# Reshaping an antibody Fv against a helix-turn-helix protein

The target is a helix-turn-helix domain-containing protein from Oscillospiraceae: MKFYEINGKRNLCGDRIREARQKRRLSQSDLCKLLQLRGIMVERDVISRMESGSRIVTDFEAVAIAEVLEVPVLWLLGKE

The starting Fv, numbered sequentially along each chain: VH: EVQLLESGGGLVQPGGSLRLSCAASGFTFSNYYMTWVRQAPGKGLEWVSSITMGGFSTYYADSVKGRFTISRDNSKNTLYLQMNSLRAEDTAVYYCAKEKGYYPSSNVKALWGRGTLVTVSS VL: DIQMTQSPSSLSASVGDRVTITCRASQSVFHLLNWYQQKPGKAPKLLIYAADRLESGVPSRFSGSGSGTDFTLTISSLQPEDFATYYCQQRVFPLLTFGQGTKLEIK

This is the structural model for those sequences.
Amino acid sequence: MKFYEINGKRNLCGDRIREARQKRRLSQSDLCKLLQLRGIMVERDVISRMESGSRIVTDFEAVAIAEVLEVPVLWLLGKE
Amino acid sequence: EVQLLESGGGLVQPGGSLRLSCAASGFTFSNYYMTWVRQAPGKGLEWVSSITMGGFSTYYADSVKGRFTISRDNSKNTLYLQMNSLRAEDTAVYYCAKEKGYYPSSNVKALWGRGTLVTVSS
Amino acid sequence: DIQMTQSPSSLSASVGDRVTITCRASQSVFHLLNWYQQKPGKAPKLLIYAADRLESGVPSRFSGSGSGTDFTLTISSLQPEDFATYYCQQRVFPLLTFGQGTKLEIK
Repeated sequence: MKFYEINGKRNLCGDRIREARQKRRLSQSDLCKLLQLRGIMVERDVISRMESGSRIVTDFEAVAIAEVLEVPVLWLLGKE
Repeated sequence: EVQLLESGGGLVQPGGSLRLSCAASGFTFSNYYMTWVRQAPGKGLEWVSSITMGGFSTYYADSVKGRFTISRDNSKNTLYLQMNSLRAEDTAVYYCAKEKGYYPSSNVKALWGRGTLVTVSS
Repeated sequence: DIQMTQSPSSLSASVGDRVTITCRASQSVFHLLNWYQQKPGKAPKLLIYAADRLESGVPSRFSGSGSGTDFTLTISSLQPEDFATYYCQQRVFPLLTFGQGTKLEIK
């Protein structure tokens, strides 16, 4: 499977995931645990790669992340 | 002025139905998760239900699951709680609550309405 | 479900006293904990969010501490307007459960 990059990134939301997570004083491991409670079975290194922009964030993952971090989805995607 | 105003409370018999509304103003309603919290007379606060910003997901306390339905209409800035199969133990003041935003651009305080009384008795 | 237990259930204190109320979660809630104040006949008011951050407009005599399972609300010098019931609430979305409350009364 080929993955496309836009401006050197494989997702739109990595920087905002990190920003929102840090504002809530959550470690990457904490965010991982919160996502696992919702059935999204990712490990901490996946969170790290999402935040760096080196891993695709699916629409299901983006919605769950926005819900867990209690931010608007459009804001997470950089569109607000 | 930032406001939440609940309405639709009243006296209803056991087994009856009631629909609560919460009118929001003074903030961007669609940017906030919304919550119903109730308080029986002389008792503590009990979380009832929450709904996500777009209304995609809804969540319920076990005590109301299957009987209550939370919804929202973002075009009308209104939150709803449909209450069916009401029981005496559902008697409470019902509060509509806007959650504090946690993203960096949010300055809006958490806000609670004044509540609406629901009384379930024969 | 995450159970939230407050201690004490009620507390008598005098103006000027330092007051401490505790809240314990049955499992880790990280820093996702709020403290509310409620006066009779009024809606609850948020005091502290994210365990230790003061909400805008709340007097600095209120402070919060803790993480994980054990949390504390402190009022450094009690004022007459602080006699109220206090609730903790865990914020591990979506199940937003409250503690049973602590009533703070005039001694």

Every structure and outcome here is computed rather than measured, with effects judged by comparing how the predicted interfaces score.

## The tip of CDR-H3 and the VL loops

VH Y103 rests on target V71, P72 and W75, its backbone hydrogen-bonding to K23, while VL R91 forms a salt bridge with target E70. What happens with VH Y103→F and VL R91→Q?

The pair is predicted to be tolerated, ranking about level, so the starting design remains the current lead. VH F103 keeps the packing without the hydrogen bond, and VL Q91 hydrogen-bonds to target E70. A neutral donor can apparently stand in for the salt bridge here.

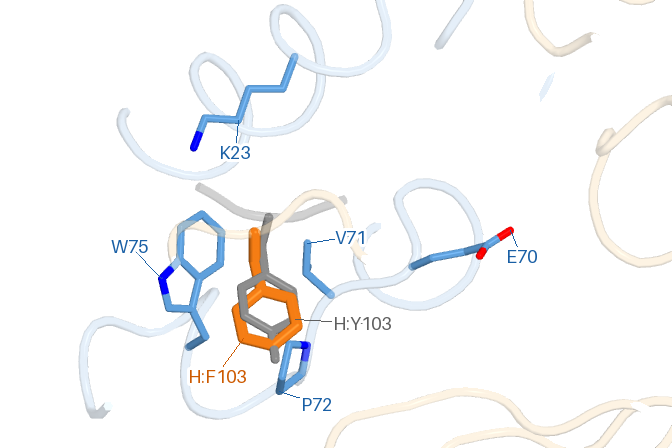
VH Y103→F, with the old side chain gray, the new one orange, and target K23, E70, V71, P72 and W75 blue. Only one of the repeated predictions is pictured each time, with dashes for its possible hydrogen bonds; the description keeps to bonds found in a majority of the models.

What if VH Y103→F comes instead with VH F56→R, replacing a ring that has no stable contact with the target?

This candidate ranks higher and becomes the current lead. VH F103 again covers target V71, P72 and W75, while VH R56 only grazes target V63. Phenylalanine plausibly suits that nonpolar patch, though the two swaps cannot be separated here.

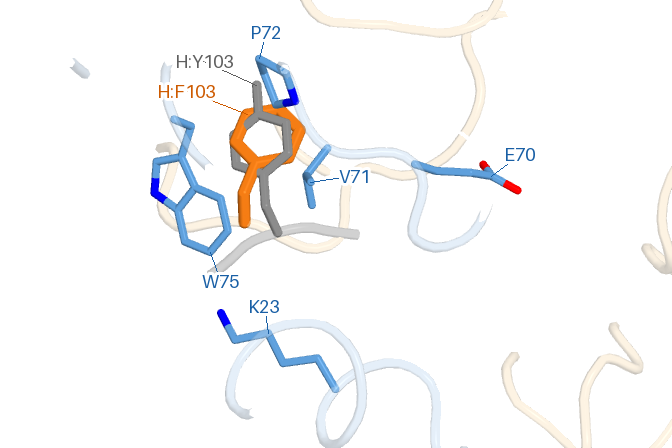
VH Y103→F beside target K23, E70, V71, P72 and W75.

VL F30 lies against target D30, K33 and L34, and VL R53 presses on target R25 despite their shared positive charge. How do VL F30→L and VL R53→N fare?

The ranking hardly moves, and neither swap is kept. VL L30 retains target D30 and L34, and VL N53 just brushes target R25. Any relief from repulsion may be offset by VL H31 losing its hydrogen bonds to that arginine.

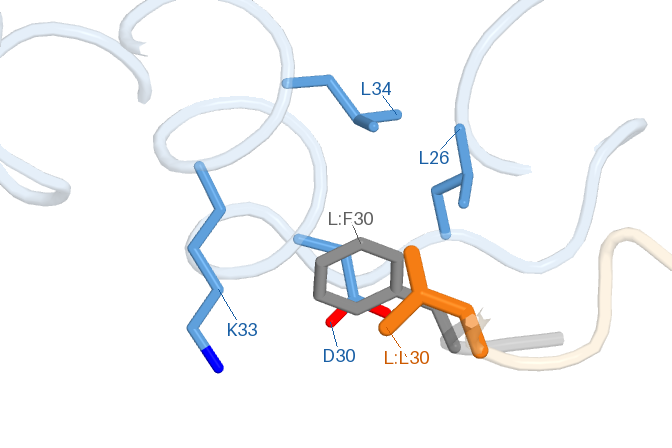
VL F30→L beside target L26, D30, K33 and L34.

VL R91, the partner of target E70, also sits near a like charge, target R24, much as VL R53 does with target R25. What comes of VL R53→H with VL R91→Y?

The candidate is far inferior by the score and is dropped. It cannot be placed reliably on the target, so its contacts are unknown. Since glutamine is tolerated at VL 91, tyrosine's bulk is a likelier problem than the missing salt bridge alone, although the histidine may contribute.

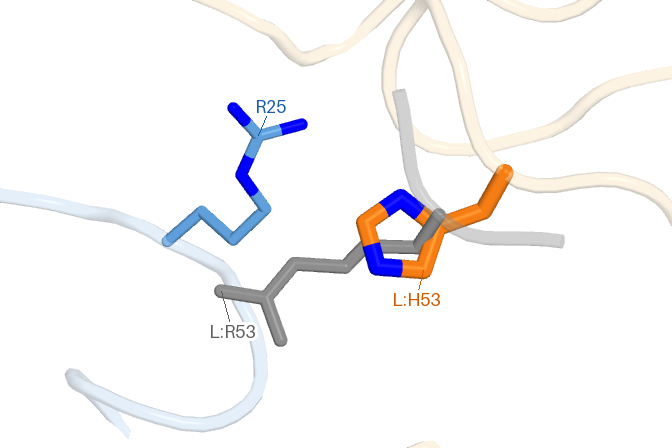
VL R53→H beside target R25.

VH F103 covers target V71, P72 and W75, and VH P104 also leans on that tryptophan. How does the loop respond to VH F103→G and VH P104→Q?

These swaps are predicted to be severely damaging, and the current lead stands. No dependable binding arrangement emerges. Glycine removes the ring and glutamine releases proline's backbone restraint, so the loop probably loses both nonpolar surface and shape.

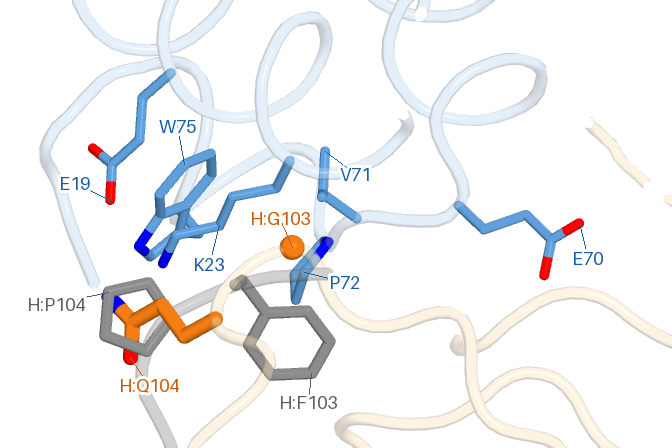
VH F103→G and VH P104→Q beside target E19, K23, E70, V71, P72 and W75.

## CDR-L3 and the residues around target E67 and E70

VH R56 only skims target V63, and VL V92 scarcely reaches target L34. Where do VH R56→S and VL V92→W leave the design?

They are predicted to strengthen binding, and both are carried forward. VL W92 spreads across target D30, K33 and L34, while VH S56 lightly touches target E67, which gains contacts with VH T52 and VH S57. The broad indole plausibly covers helix surface beyond valine's reach, though serine may share the credit.

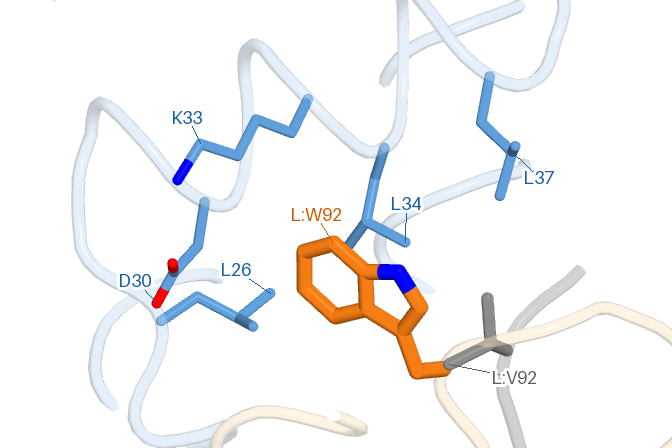
VL V92→W beside target L26, D30, K33, L34 and L37.

VH T52 now sits against target E67, and VH E99 is at the fringe of target E70. What follows from VH T52→I and VH E99→Q?

The candidate ranks far lower and is set aside. With its placement uncertain, the reason is a guess: isoleucine may crowd the target glutamate while offering no hydroxyl, or VH E99 may help support its own loop.

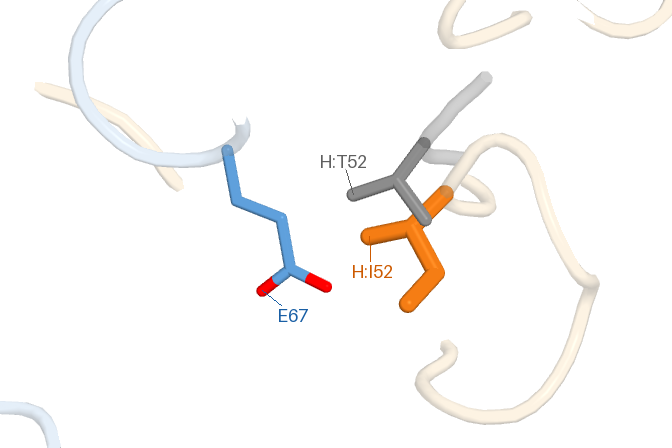
VH T52→I beside target E67.

VL R91 pairs with target E70 near R24, and VL P94 makes glancing contact with target R38. What do VL R91→E and VL P94→G do?

Binding is predicted to weaken sharply, with no trustworthy pose, so the current lead stays. Glutamate would face another negative charge at target E70, where arginine and glutamine can both donate hydrogen bonds. Glycine may also loosen CDR-L3.

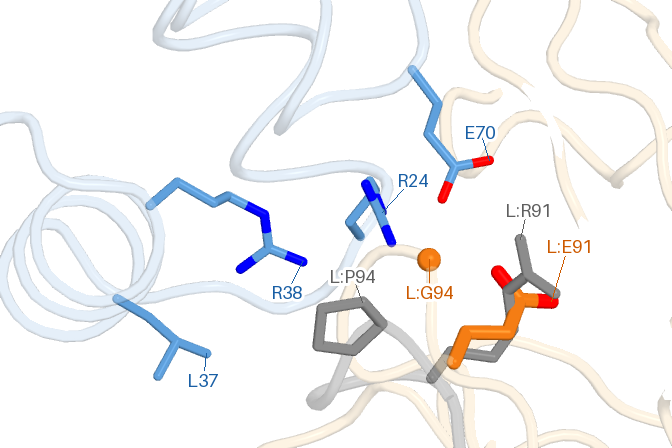
VL R91→E and VL P94→G, laid onto the earlier design's pose, beside target R24, L37, R38 and E70.

VH M53 lies along target E70, V71 and P72, while VL H31 meets target R25. How does a candidate with VH M53→I and VL H31→W compare?

It falls far below the current lead and is discarded. No contacts can be read with confidence. Branched isoleucine may fit poorly where flexible methionine follows the target loop, or tryptophan may be too large for the histidine's place.

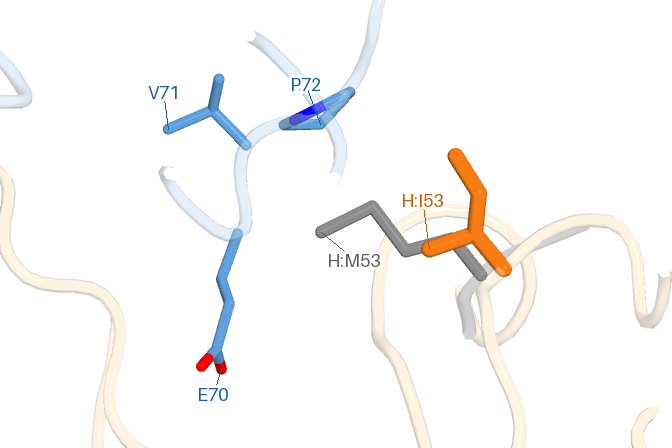
VH M53→I, laid onto the earlier design's pose, beside target E70, V71 and P72.

VH Y102 spans target R24 and E70, and VL L32 touches target L26. What is the effect of VH Y102→L with VL L32→G?

The pair is predicted to be highly damaging and is not kept. The Fv finds no convincing position on the target. Both swaps remove side-chain surface, so they probably leave gaps in the interface.

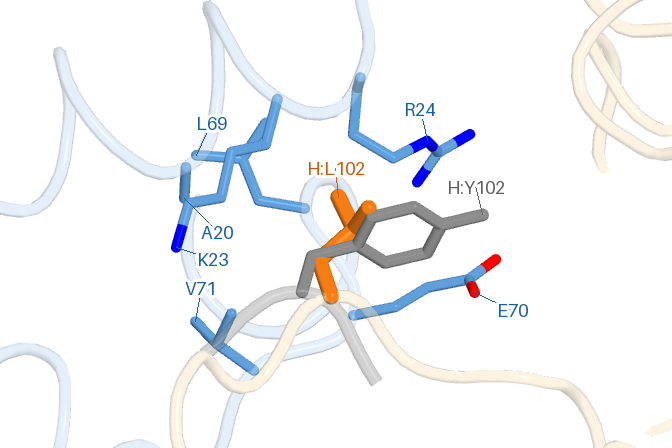
VH Y102→L beside target A20, K23, R24, L69, E70 and V71.

VH Y33 hydrogen-bonds to the backbone of target E67 and rests on E70, whereas VH Y59 has no persistent partner. What about VH Y33→Q and VH Y59→S?

By the score this candidate is much inferior, and the current lead holds. Its binding geometry is unresolved. Glutamine can hydrogen-bond, but perhaps cannot replace a flat ring against target E70; an indirect cost from losing VH Y59 is also possible.

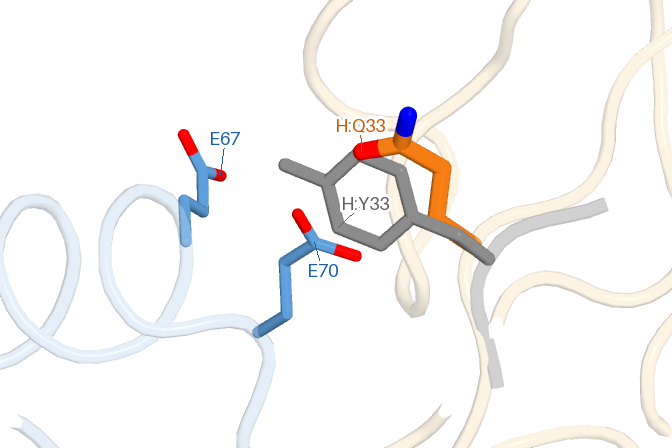
VH Y33→Q beside target E67 and E70.

## The target's D30–R38 helix and V71–W75 patch

With VL W92 in place, VL F30 only brushes target D30 and K33. What does VL F30→L do on its own?

It is predicted to be advantageous and joins the current lead. VL L30 settles against target D30, VL H31 gains a hydrogen bond to the backbone of target R24, and VL L32 shifts from target L26 to L34. The smaller residue may let CDR-L1 fit beside the tryptophan, which is absent from the earlier, evenly ranked candidate containing this swap.

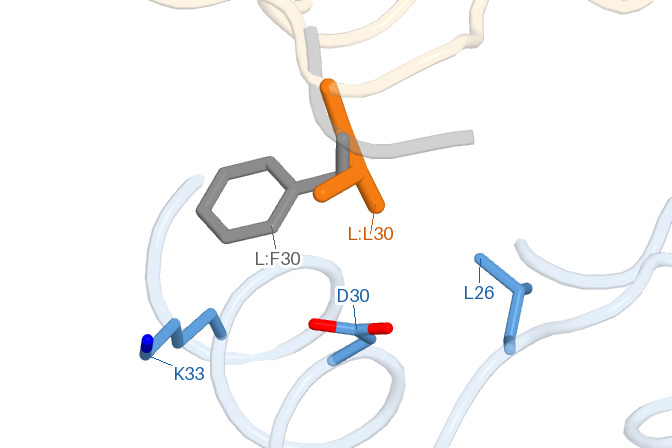
VL F30→L beside target L26, D30 and K33.

VH S56 now hydrogen-bonds to target E67, and VH F103 still covers target V71, P72 and W75. What happens when VH S56→R and VH F103→Y restore earlier residues?

The ranking drops steeply, and both swaps are rejected. No reliable pose is available to explain why. Each residue appears in an earlier lead, so context probably matters, perhaps because serine now has a hydrogen bond to lose.

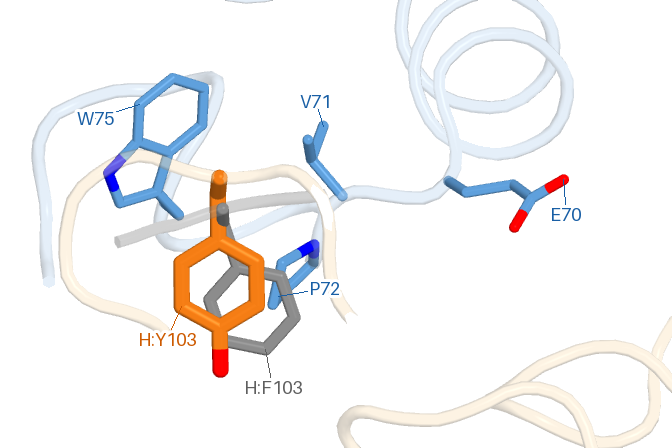
VH F103→Y beside target E70, V71, P72 and W75.

VL F93 leans on target L37. How does VL F93→Y fare together with VH F103→Y on the nonpolar patch, adding a hydroxyl to each ring?

This combination is predicted to weaken binding greatly, leaving the current lead unchanged. VL Y93 still meets target L37. VH Y103 makes a backbone hydrogen bond to target K23 and keeps P72, but leaves V71 and W75. That lost packing points toward the VH swap without proving it responsible.

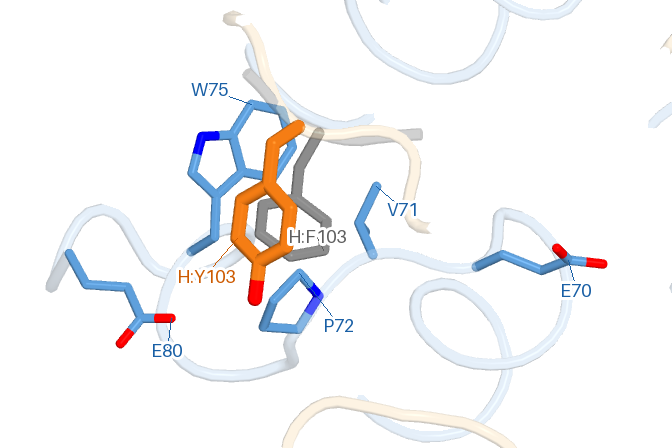
VH F103→Y beside target E70, V71, P72, W75 and E80.

VH M53 contacts target E70 and V71. VL W92 covers target D30, K33, L34 and L37, and its backbone hydrogen-bonds to target R38. What results from VH M53→V and VL W92→V?

The candidate ranks much lower and goes no further. VH V53 touches only target P72, VL V92 only target L34, and the hydrogen bonds from VH T52 and VH S56 to target E67 disappear. Valine seems too short at one or both positions.

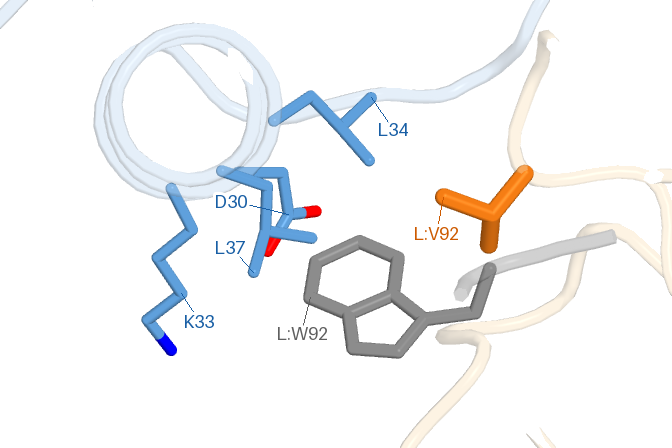
VL W92→V beside target D30, K33, L34 and L37.

## CDR-H1 and CDR-H3 along target E67–W75

In the current lead, VH Y33 no longer holds a stable contact, while VL F93 remains on target L37. How do VH Y33→H and VL F93→Y perform?

The pair is superior by the score and gives the new current lead. VH H33 hydrogen-bonds to the backbone of target E67 and nestles against E67 and E70; VL Y93 keeps target L37. A compact polar ring plausibly suits this acidic spot, although histidine's share is not isolated.

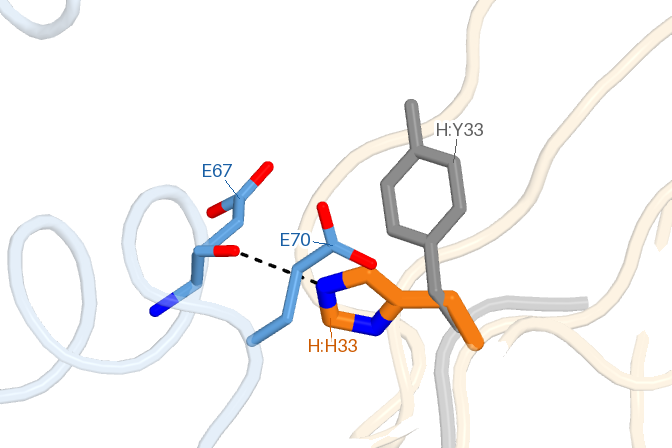
VH Y33→H beside target E67 and E70.

VH V108 has no lasting contact with the target, unlike VH F103 on target V71, P72 and W75. What does VH V108→T bring alongside VH F103→Y?

The swaps are predicted to be damaging and are left out. VH Y103 touches the same patch and VH T108 gains no partner, but VH H33 loses its packing against target E70. A subtle shift is possible; contacts at the swapped positions do not explain the result.

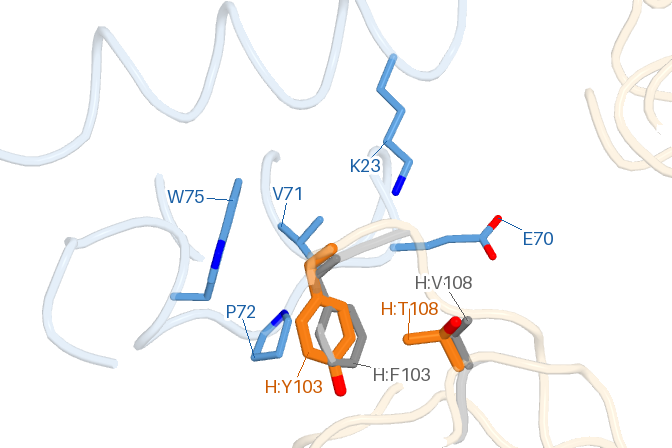
VH F103→Y and VH V108→T with target K23, E70, V71, P72 and W75.

And what if VH F103→Y, over target V71, P72 and W75, is the only swap?

It ranks lower, so phenylalanine stays. VH Y103 retains just target P72. This isolates the hydroxyl as unfavorable in this design. Because tyrosine keeps the whole patch in some other candidates, the likely cost is a polar group in nonpolar surroundings, which only sometimes displaces the ring.

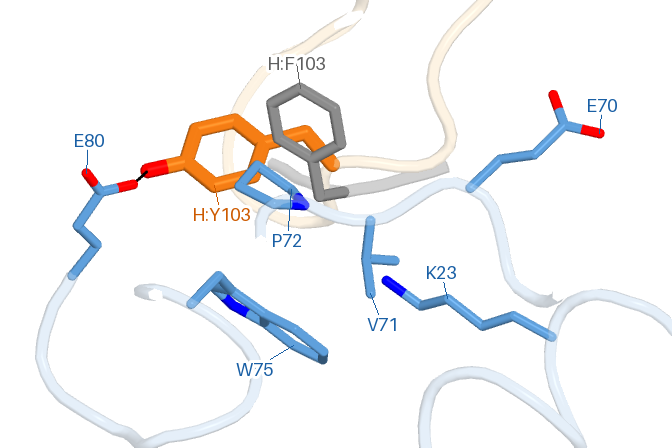
VH F103→Y beside target K23, E70, V71, P72, W75 and E80.

## The whole interface

The best design carries VH Y33→H, F56→S and Y103→F with VL F30→L, V92→W and F93→Y. It ranks far above the start, and its interface is predicted with confidence.

Its sequence: VH: EVQLLESGGGLVQPGGSLRLSCAASGFTFSNYHMTWVRQAPGKGLEWVSSITMGGSSTYYADSVKGRFTISRDNSKNTLYLQMNSLRAEDTAVYYCAKEKGYFPSSNVKALWGRGTLVTVSS VL: DIQMTQSPSSLSASVGDRVTITCRASQSVLHLLNWYQQKPGKAPKLLIYAADRLESGVPSRFSGSGSGTDFTLTISSLQPEDFATYYCQQRWYPLLTFGQGTKLEIK

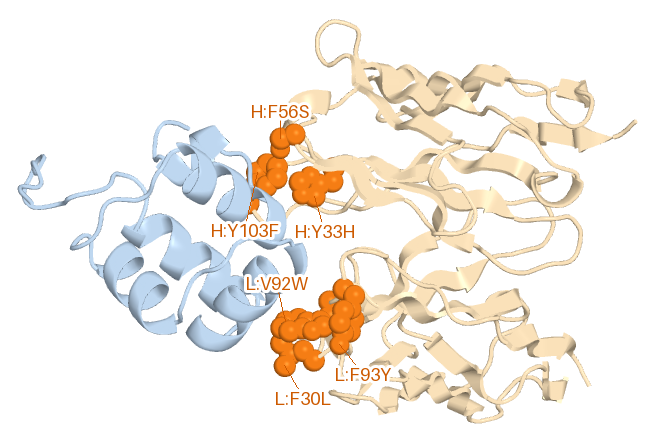
The final complex, with the target pale blue, the binder pale orange, and side chains that differ from the start as orange spheres.

The predictions favor a binder with aromatic cover on two target surfaces. Target V71, P72 and W75 prefer phenylalanine to tyrosine at VH 103, with VH P104 alongside. The target helix from D30 to R38 suits a broad tryptophan at VL 92, flanked by leucines at VL 30 and 32, a ring at VL 93 and proline at VL 94.

Around target E67 and E70, the favored design places compact polar residues at VH 33, 52 and 56, flexible methionine at VH 53 and tyrosine at VH 102. Target R25 is met by VL H31 and a salt bridge from VL D52.

The predictions argue against glycine in the contacting loops, branched nonpolar replacements at VH 52 and 53, and an acid or bulky ring at VL 91. These cautions come from paired swaps and are less certain than the preferences for VH F103 and VL L30, each of which is tested alone.